Mutating a nanobody against ribosome-binding factor A

The target was bacterial ribosome-binding factor A: MTSRRPHRIGEQIQKEISSLLTRGVKDPRIGFVTITGVDMTPDLHLAKVYYTVLGDETSRRDTEKGLKKAVPFLRHELGRRIRLRYTPDLMFVFDSTLDFGERIDNLLKQAAATRSEDDPEASPTD

The starting nanobody, numbered sequentially rather than by an antibody scheme, was: QVQLQESGGGLVQAGGSLRLSCAASGSDFILDIMGWYRQAPGKLRELVAAIWLGGRTLYADSVKGRFTISRDNAKNTVYLQMNSLKAEDTAVYYCNAITFLSRKESEYWGQGTQVTVSS

Predicted starting complex, target first:
Amino acid sequence: MTSRRPHRIGEQIQKEISSLLTRGVKDPRIGFVTITGVDMTPDLHLAKVYYTVLGDETSRRDTEKGLKKAVPFLRHELGRRIRLRYTPDLMFVFDSTLDFGERIDNLLKQAAATRSEDDPEASPTD
Amino acid sequence: QVQLQESGGGLVQAGGSLRLSCAASGSDFILDIMGWYRQAPGKLRELVAAIWLGGRTLYADSVKGRFTISRDNAKNTVYLQMNSLKAEDTAVYYCNAITFLSRKESEYWGQGTQVTVSS
């Protein structure tokens, strides 16, 4: 069942990459990233990691640069966390299909309308 | 599949404090956004606060400086510390969680917990 296995592995990779981005990567260019999905190639050699980031175009460009720079670290850590013969290459892809459902779209609109001072005072350590 | 259980509501005098908690169960995947909404009688449900997995927060203007949202990702639990409570904060408070998986979103709600602020 090859189509089910790539999907299951993609879900596992999504969990691991999300965890690593919150705890292991310290690049200030990386904004607030949400991983929206991981698509695996059938041979399991490539993971396309879809993401979104809050903020303006500058935040998006900076995040793209930071994620690209983080790929070697993330791939190395992923190889220690998953049990595959070959650790897949990682490619970060901005998720342009995030045409959110109404609830999420409203949440993001409210975030865009909120003053930025909320962000500096938040202490959201896990 | 995810179930959210709120706790910590109750009756409190104006100027007092309450701490709400919401624990998620029934799944092992990461909840990307968690938050609190509230609904007073005769009003629409409104956002109170939200917190992203990476720690970004968002607050309604009416609660800024008084309420603090936080989360414990290991426990899939979100908290709302409510200080300097006012009568206008009286409402049923609902926990919300949003997940992204396979480029699809899922949204989950708790049953709600009553907060009543007396003068």

All structures and binding changes here were predicted by computer, not measured.

The first variant combined R103L and E105I in CDR3. Binder Arg103 had bonded backbone to backbone with target Thr36, contacted Tyr50 and Thr97, and formed a salt bridge with Asp95, while binder Glu105 hydrogen-bonded to target Gly101. With these mutations, the predicted association deteriorated sharply. The model could not place the binder reliably, perhaps because hydrophobic side chains could not replace those polar bonds.

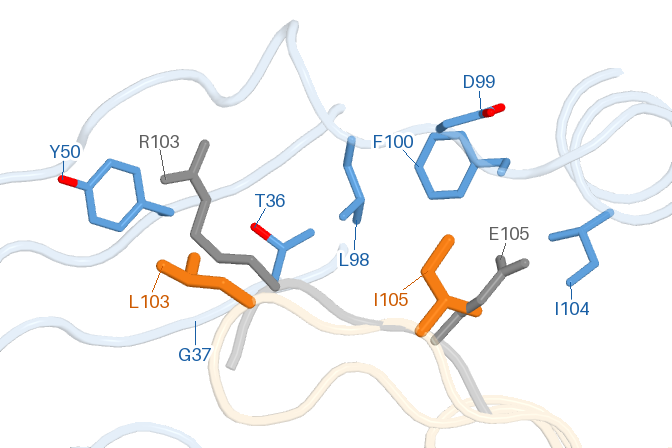
R103L and E105I near target Thr36, Tyr50 and Phe100, with old side chains gray, new ones orange and target residues blue. Throughout, dashed lines are the polar contacts of just the one model drawn; the discussion ignores those that don't recur across predictions.

F29W and D32L changed CDR1, where Phe29 had grazed target Lys15 and Asp32 lay against target Thr34. Predicted affinity fell steeply from the starting design. No dependable complex emerged, so the extra bulk and the lost charge both remained suspects.

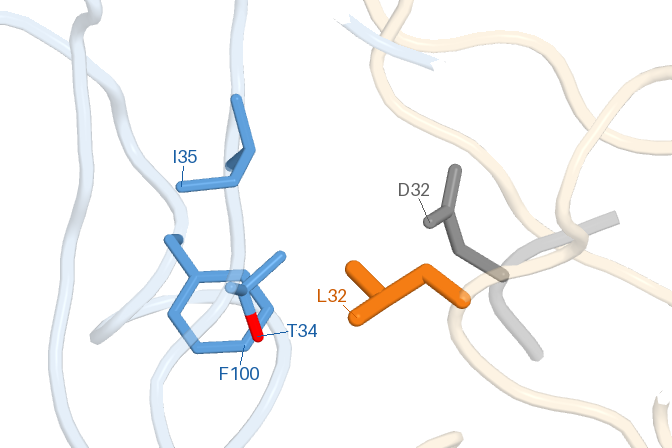
D32L beside target Thr34, Ile35 and Phe100.

Next came D28S, D32S and R103P. Binder Asp28 had formed a salt bridge with target Lys15, Asp32 touched target Thr34, and Arg103 held target Thr36 and Asp95. Next to the starting design, this variant was predicted to bind far worse. Its position was uncertain, though proline, lacking an amide hydrogen, plausibly disturbed the backbone pairing.

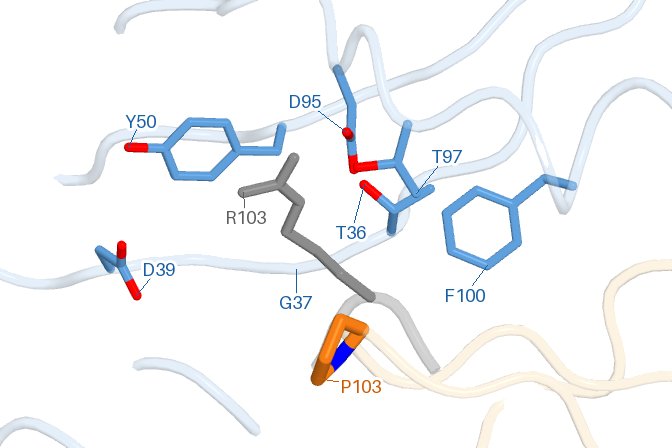
R103P near target Thr36, Tyr50 and Asp95.

R56K in CDR2 and E107D in CDR3 preserved charge. Arg56 had contacted target Phe32 and Asp119, and Glu107 paired with target Arg103. The variant was predicted to bind better and became the parent sequence for further mutations. The binder shifted, with Lys56 resting on target Gly31 and Phe32 and Asp107 finding no stable partner. Both salt bridges disappeared, so the gain may have come from the altered seating.

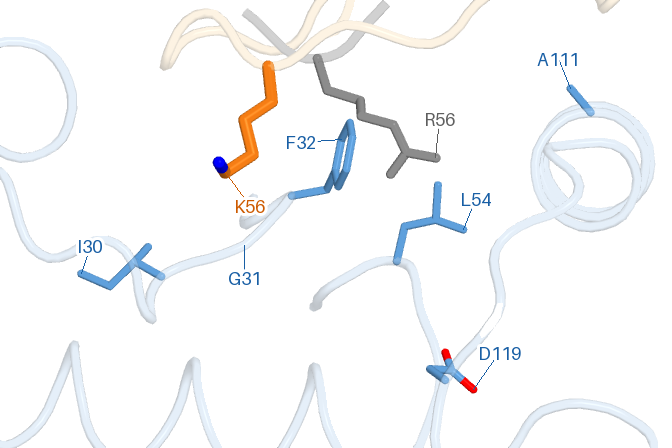
R56K near target Gly31, Phe32 and Asp119.

W52Y and G54P both fell in CDR2. Trp52 had covered target Phe32 and Leu54 and hydrogen-bonded to Thr34, while Gly54 brushed target Thr22. With this pair, the modelled association weakened greatly. Tyr52 reached target Phe100 and Ile104 but lost Phe32 and Thr34. The smaller ring may have fitted poorly, or proline may have strained the loop.

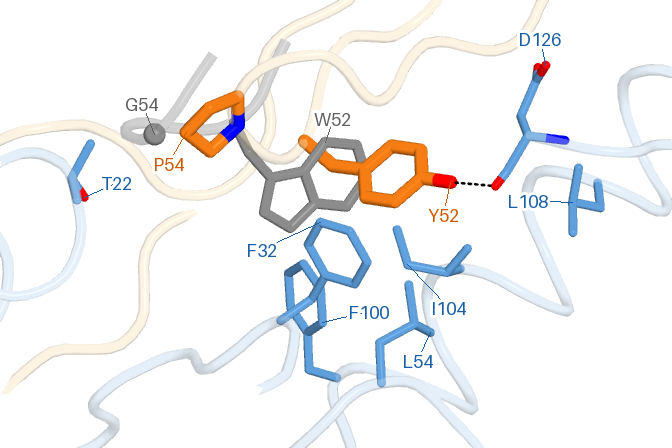
W52Y and G54P among target Thr22, Phe32, Leu54 and Phe100.

G54T, Y59M and E105Y replaced residues that did little at the interface: Gly54 skimmed target Thr22, Tyr59 had no lasting contact, and Glu105 now only grazed target Phe100. Predicted affinity improved over the parent sequence, and all three were carried forward. Tyr105 settled against target Asp99, Phe100 and Arg103, while Thr54 and Met59 made only light contact. The aromatic ring was a plausible contributor, but the binder also moved, letting its framework Tyr37 hydrogen-bond to target Arg103.

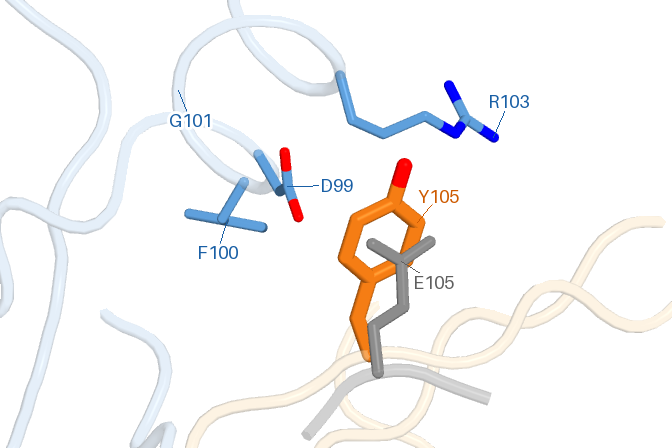
E105Y beside target Asp99, Phe100 and Arg103.

M59Y and D107S followed. Met59 had lightly touched target Ala111, and Asp107 by now formed a salt bridge with target Arg103. Next to the parent sequence, the variant was predicted to bind equally well, and it was not kept. Tyr59 made no stable contact and Ser107 lost the bridge, suggesting that this charge pair was dispensable.

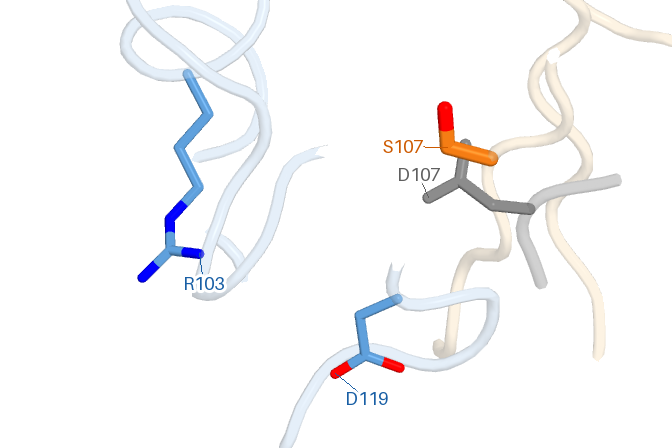
D107S with target Arg103 and Asp119.

L53D, L101R and R103G altered CDR2 and CDR3. Leu53 had rested on target Ser18, Leu101 on target Glu11, and binder Arg103 on target Thr36, Tyr50 and Asp95. The variant was predicted to bind much worse. No trustworthy arrangement was found, although glycine would have surrendered all of the arginine's side-chain contacts.

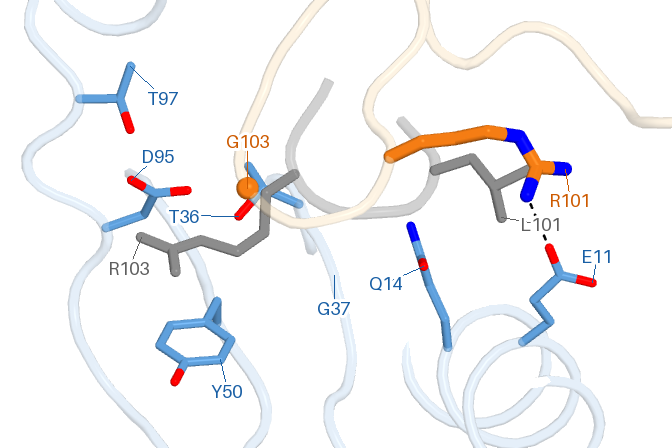
R103G and L101R near target Glu11, Thr36, Tyr50 and Asp95.

L53I, T54S and L58Y reworked CDR2, where the old residues had touched target Ser18, Leu21 and Leu107, respectively. With these mutations, the computed association deteriorated markedly. Ile53 still met Ser18, but Tyr58 lay against target Gln110 and Ala111, and binder Trp52 lost its hydrogen bond to target Thr34. The larger ring or the altered branching may have unsettled the loop.

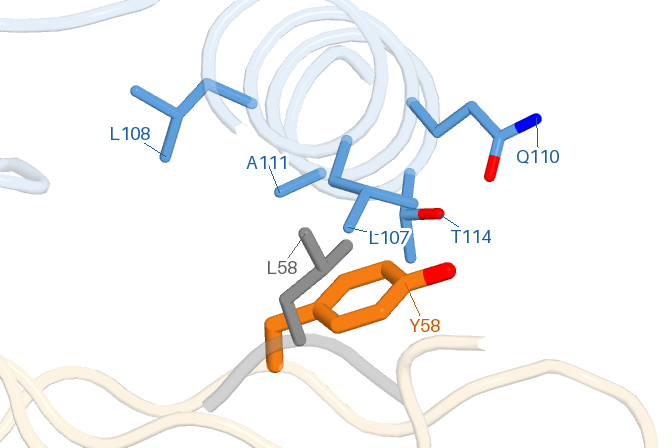
L58Y near target Leu107, Gln110 and Ala111.

D32E, I33M and L58R lengthened three side chains. Asp32 had sat on target Thr34, Ile33 brushed target Thr34 and Ile104, and Leu58 met target Leu107. Predicted affinity dropped far below that of the parent sequence. Glu32 hydrogen-bonded to target Ser18, Met33 reached target Phe100, and Arg58 lay against target Phe32 and Leu108. The binder shifted and lost framework contacts, and a charge among hydrophobic residues may have been costly.

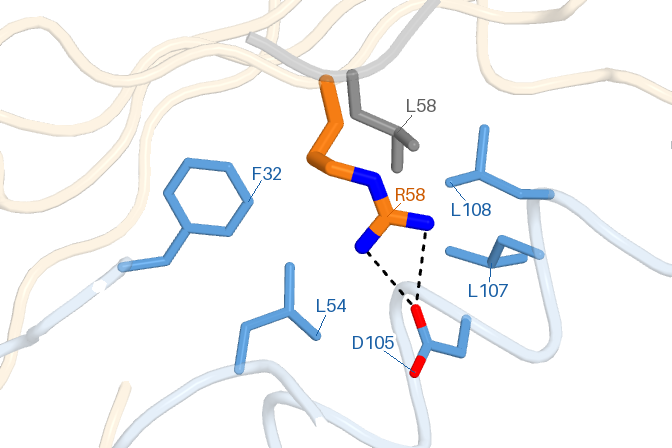
L58R near target Phe32, Leu107 and Leu108.

L53Y, L101N and K104P replaced residues touching target Ser18, Glu11 and, faintly, Thr36, respectively. Next to the parent sequence, the variant was expected to bind far worse. The model settled on no clear complex. Tyrosine may have crowded the target helix, or proline distorted CDR3.

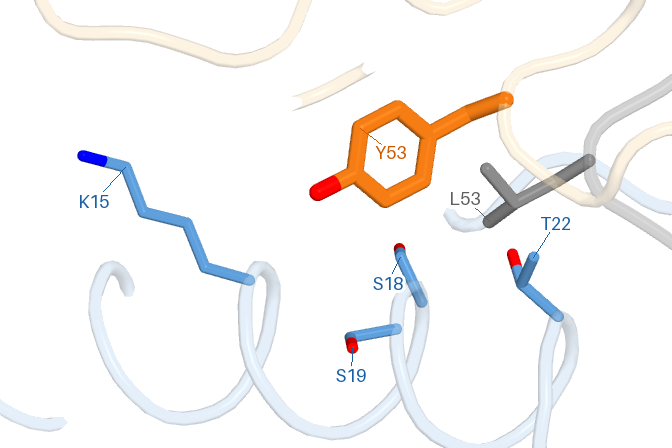
L53Y beside target Lys15, Ser18 and Thr22.

S102L and R103L were neighbors in CDR3. Ser102 had skimmed target His7 and Thr36, while binder Arg103 engaged target Thr36, Tyr50 and Asp95. The variant was predicted to bind much less well. Leu102 leaned on His7, and Leu103 kept the backbone bond and Tyr50 contact but lost Asp95, hinting that the salt bridge mattered.

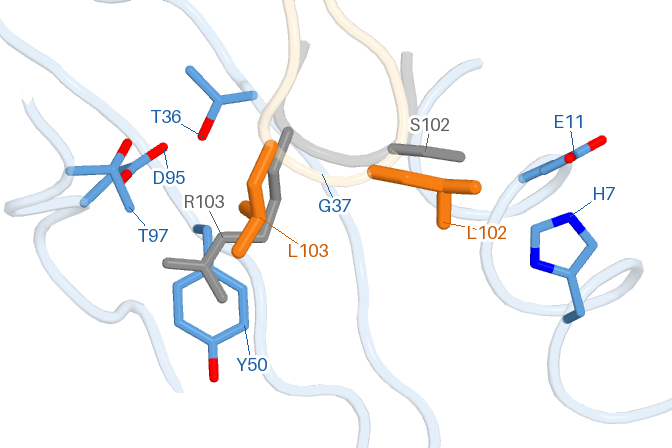
R103L and S102L near target His7, Thr36, Tyr50 and Asp95.

D28I came with M59Y, which restored the original tyrosine. Asp28 now only grazed target Lys15, as Met59 did target Ala111. With these mutations, the predicted association improved, giving a new parent sequence. Neither new residue held a contact, but binder Phe29 now lay against target Glu11, Gln14 and Lys15. The benefit may have been indirect, through a repositioned CDR1.

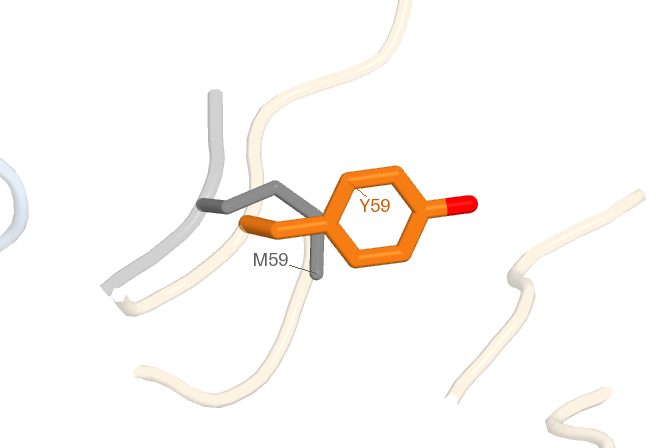
M59Y, with no target residue close enough to be drawn.

L53V and R103N shortened two side chains. Leu53 had touched target Ser18 and bonded through its backbone to Thr22, and binder Arg103 still paired with target Asp95. Predicted affinity declined steeply. Both backbone bonds survived, but Val53 lost Ser18, and Asn103 left target Tyr50 and offered Asp95 only a hydrogen bond. Reach and charge probably both counted.

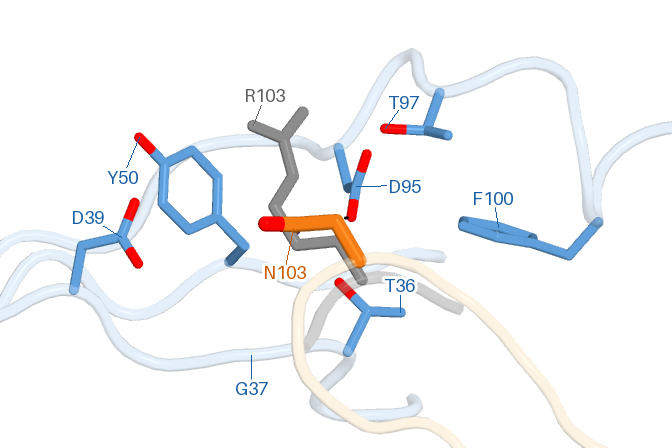
R103N near target Thr36, Tyr50 and Asp95.

I98L, L101R and D107Y all lay in CDR3. Ile98 and Asp107 had contacted target Arg103, and Leu101 target Glu11. Next to the parent sequence, the variant was predicted to bind about as well, and it was set aside. Leu98 moved to target Leu107, Tyr107 had no steady partner, and Arg101 formed a salt bridge with Glu11. Gains and losses may have cancelled.

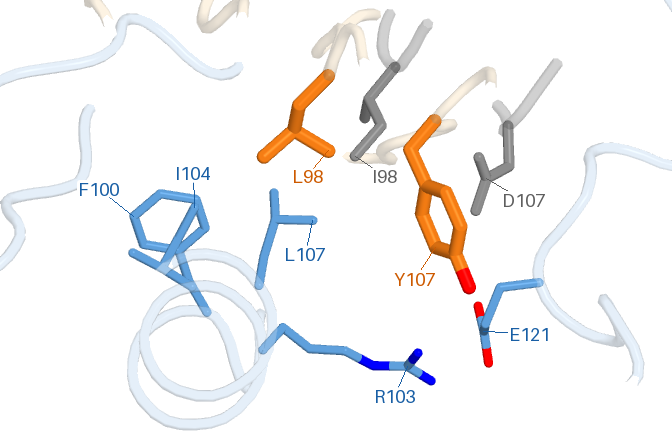
D107Y and I98L near target Phe100, Arg103 and Leu107.

F29W, L53K and R103K spanned all three loops. Phe29 had covered target Glu11, Gln14 and Lys15, Leu53 met target Ser18 and Thr22, and binder Arg103 paired with target Asp95. The variant was predicted to bind far worse. Trp29 lost Gln14, Lys53 made only glancing contact, and Lys103 switched to target Asp39. Positive charge alone may not have replaced arginine's geometry, though the other mutations could also explain the drop.

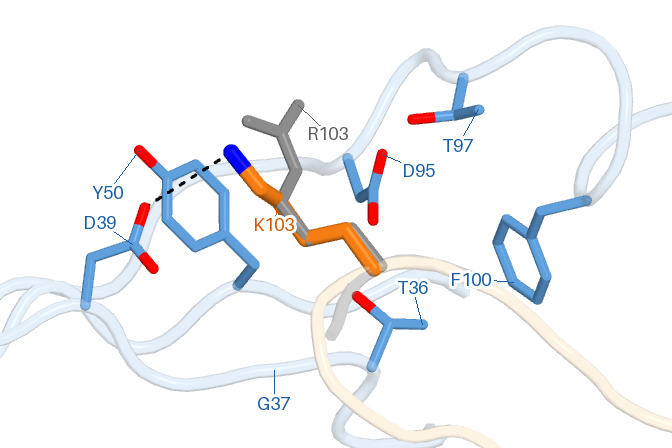
R103K near target Thr36, Asp39, Tyr50 and Asp95.

The best design carried D28I, G54T, R56K, E105Y and E107D. It had a confidently modelled interface and was predicted to bind far better than the start: QVQLQESGGGLVQAGGSLRLSCAASGSIFILDIMGWYRQAPGKLRELVAAIWLTGKTLYADSVKGRFTISRDNAKNTVYLQMNSLKAEDTAVYYCNAITFLSRKYSDYWGQGTQVTVSS

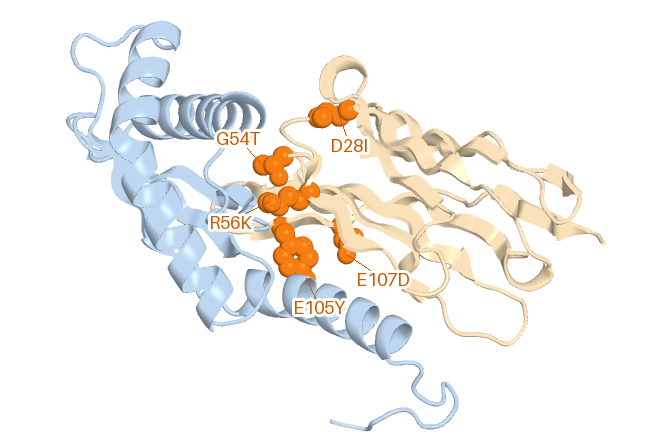
The final complex, with the target pale blue, the binder pale orange and side chains that differ from the start as orange spheres.

For this target, the predictions favored a binder arginine at position 103, pairing with the backbone of target Thr36 and reaching Tyr50 and Asp95. They also favored aromatic side chains: binder Phe100 over target Thr34, Thr36 and Phe100, Trp52 over target Phe32, Leu54 and Leu107, Tyr105 against target Asp99, Phe100 and Arg103, and Phe29 along the target helix from Glu11 to Lys15. Binder leucines at 53 and 58 suited the helical surfaces at target Ser18 and Ala111, and the short Asp32 suited target Thr34. Binder positions 59 and 107 appeared more forgiving.

The predictions argued against replacing binder Arg103, Leu53, Asp32 or Leu58, enlarging Phe29, or putting proline in the contacting loops. Every such variant fared far worse, but each carried several mutations, so no single substitution was shown to be the cause.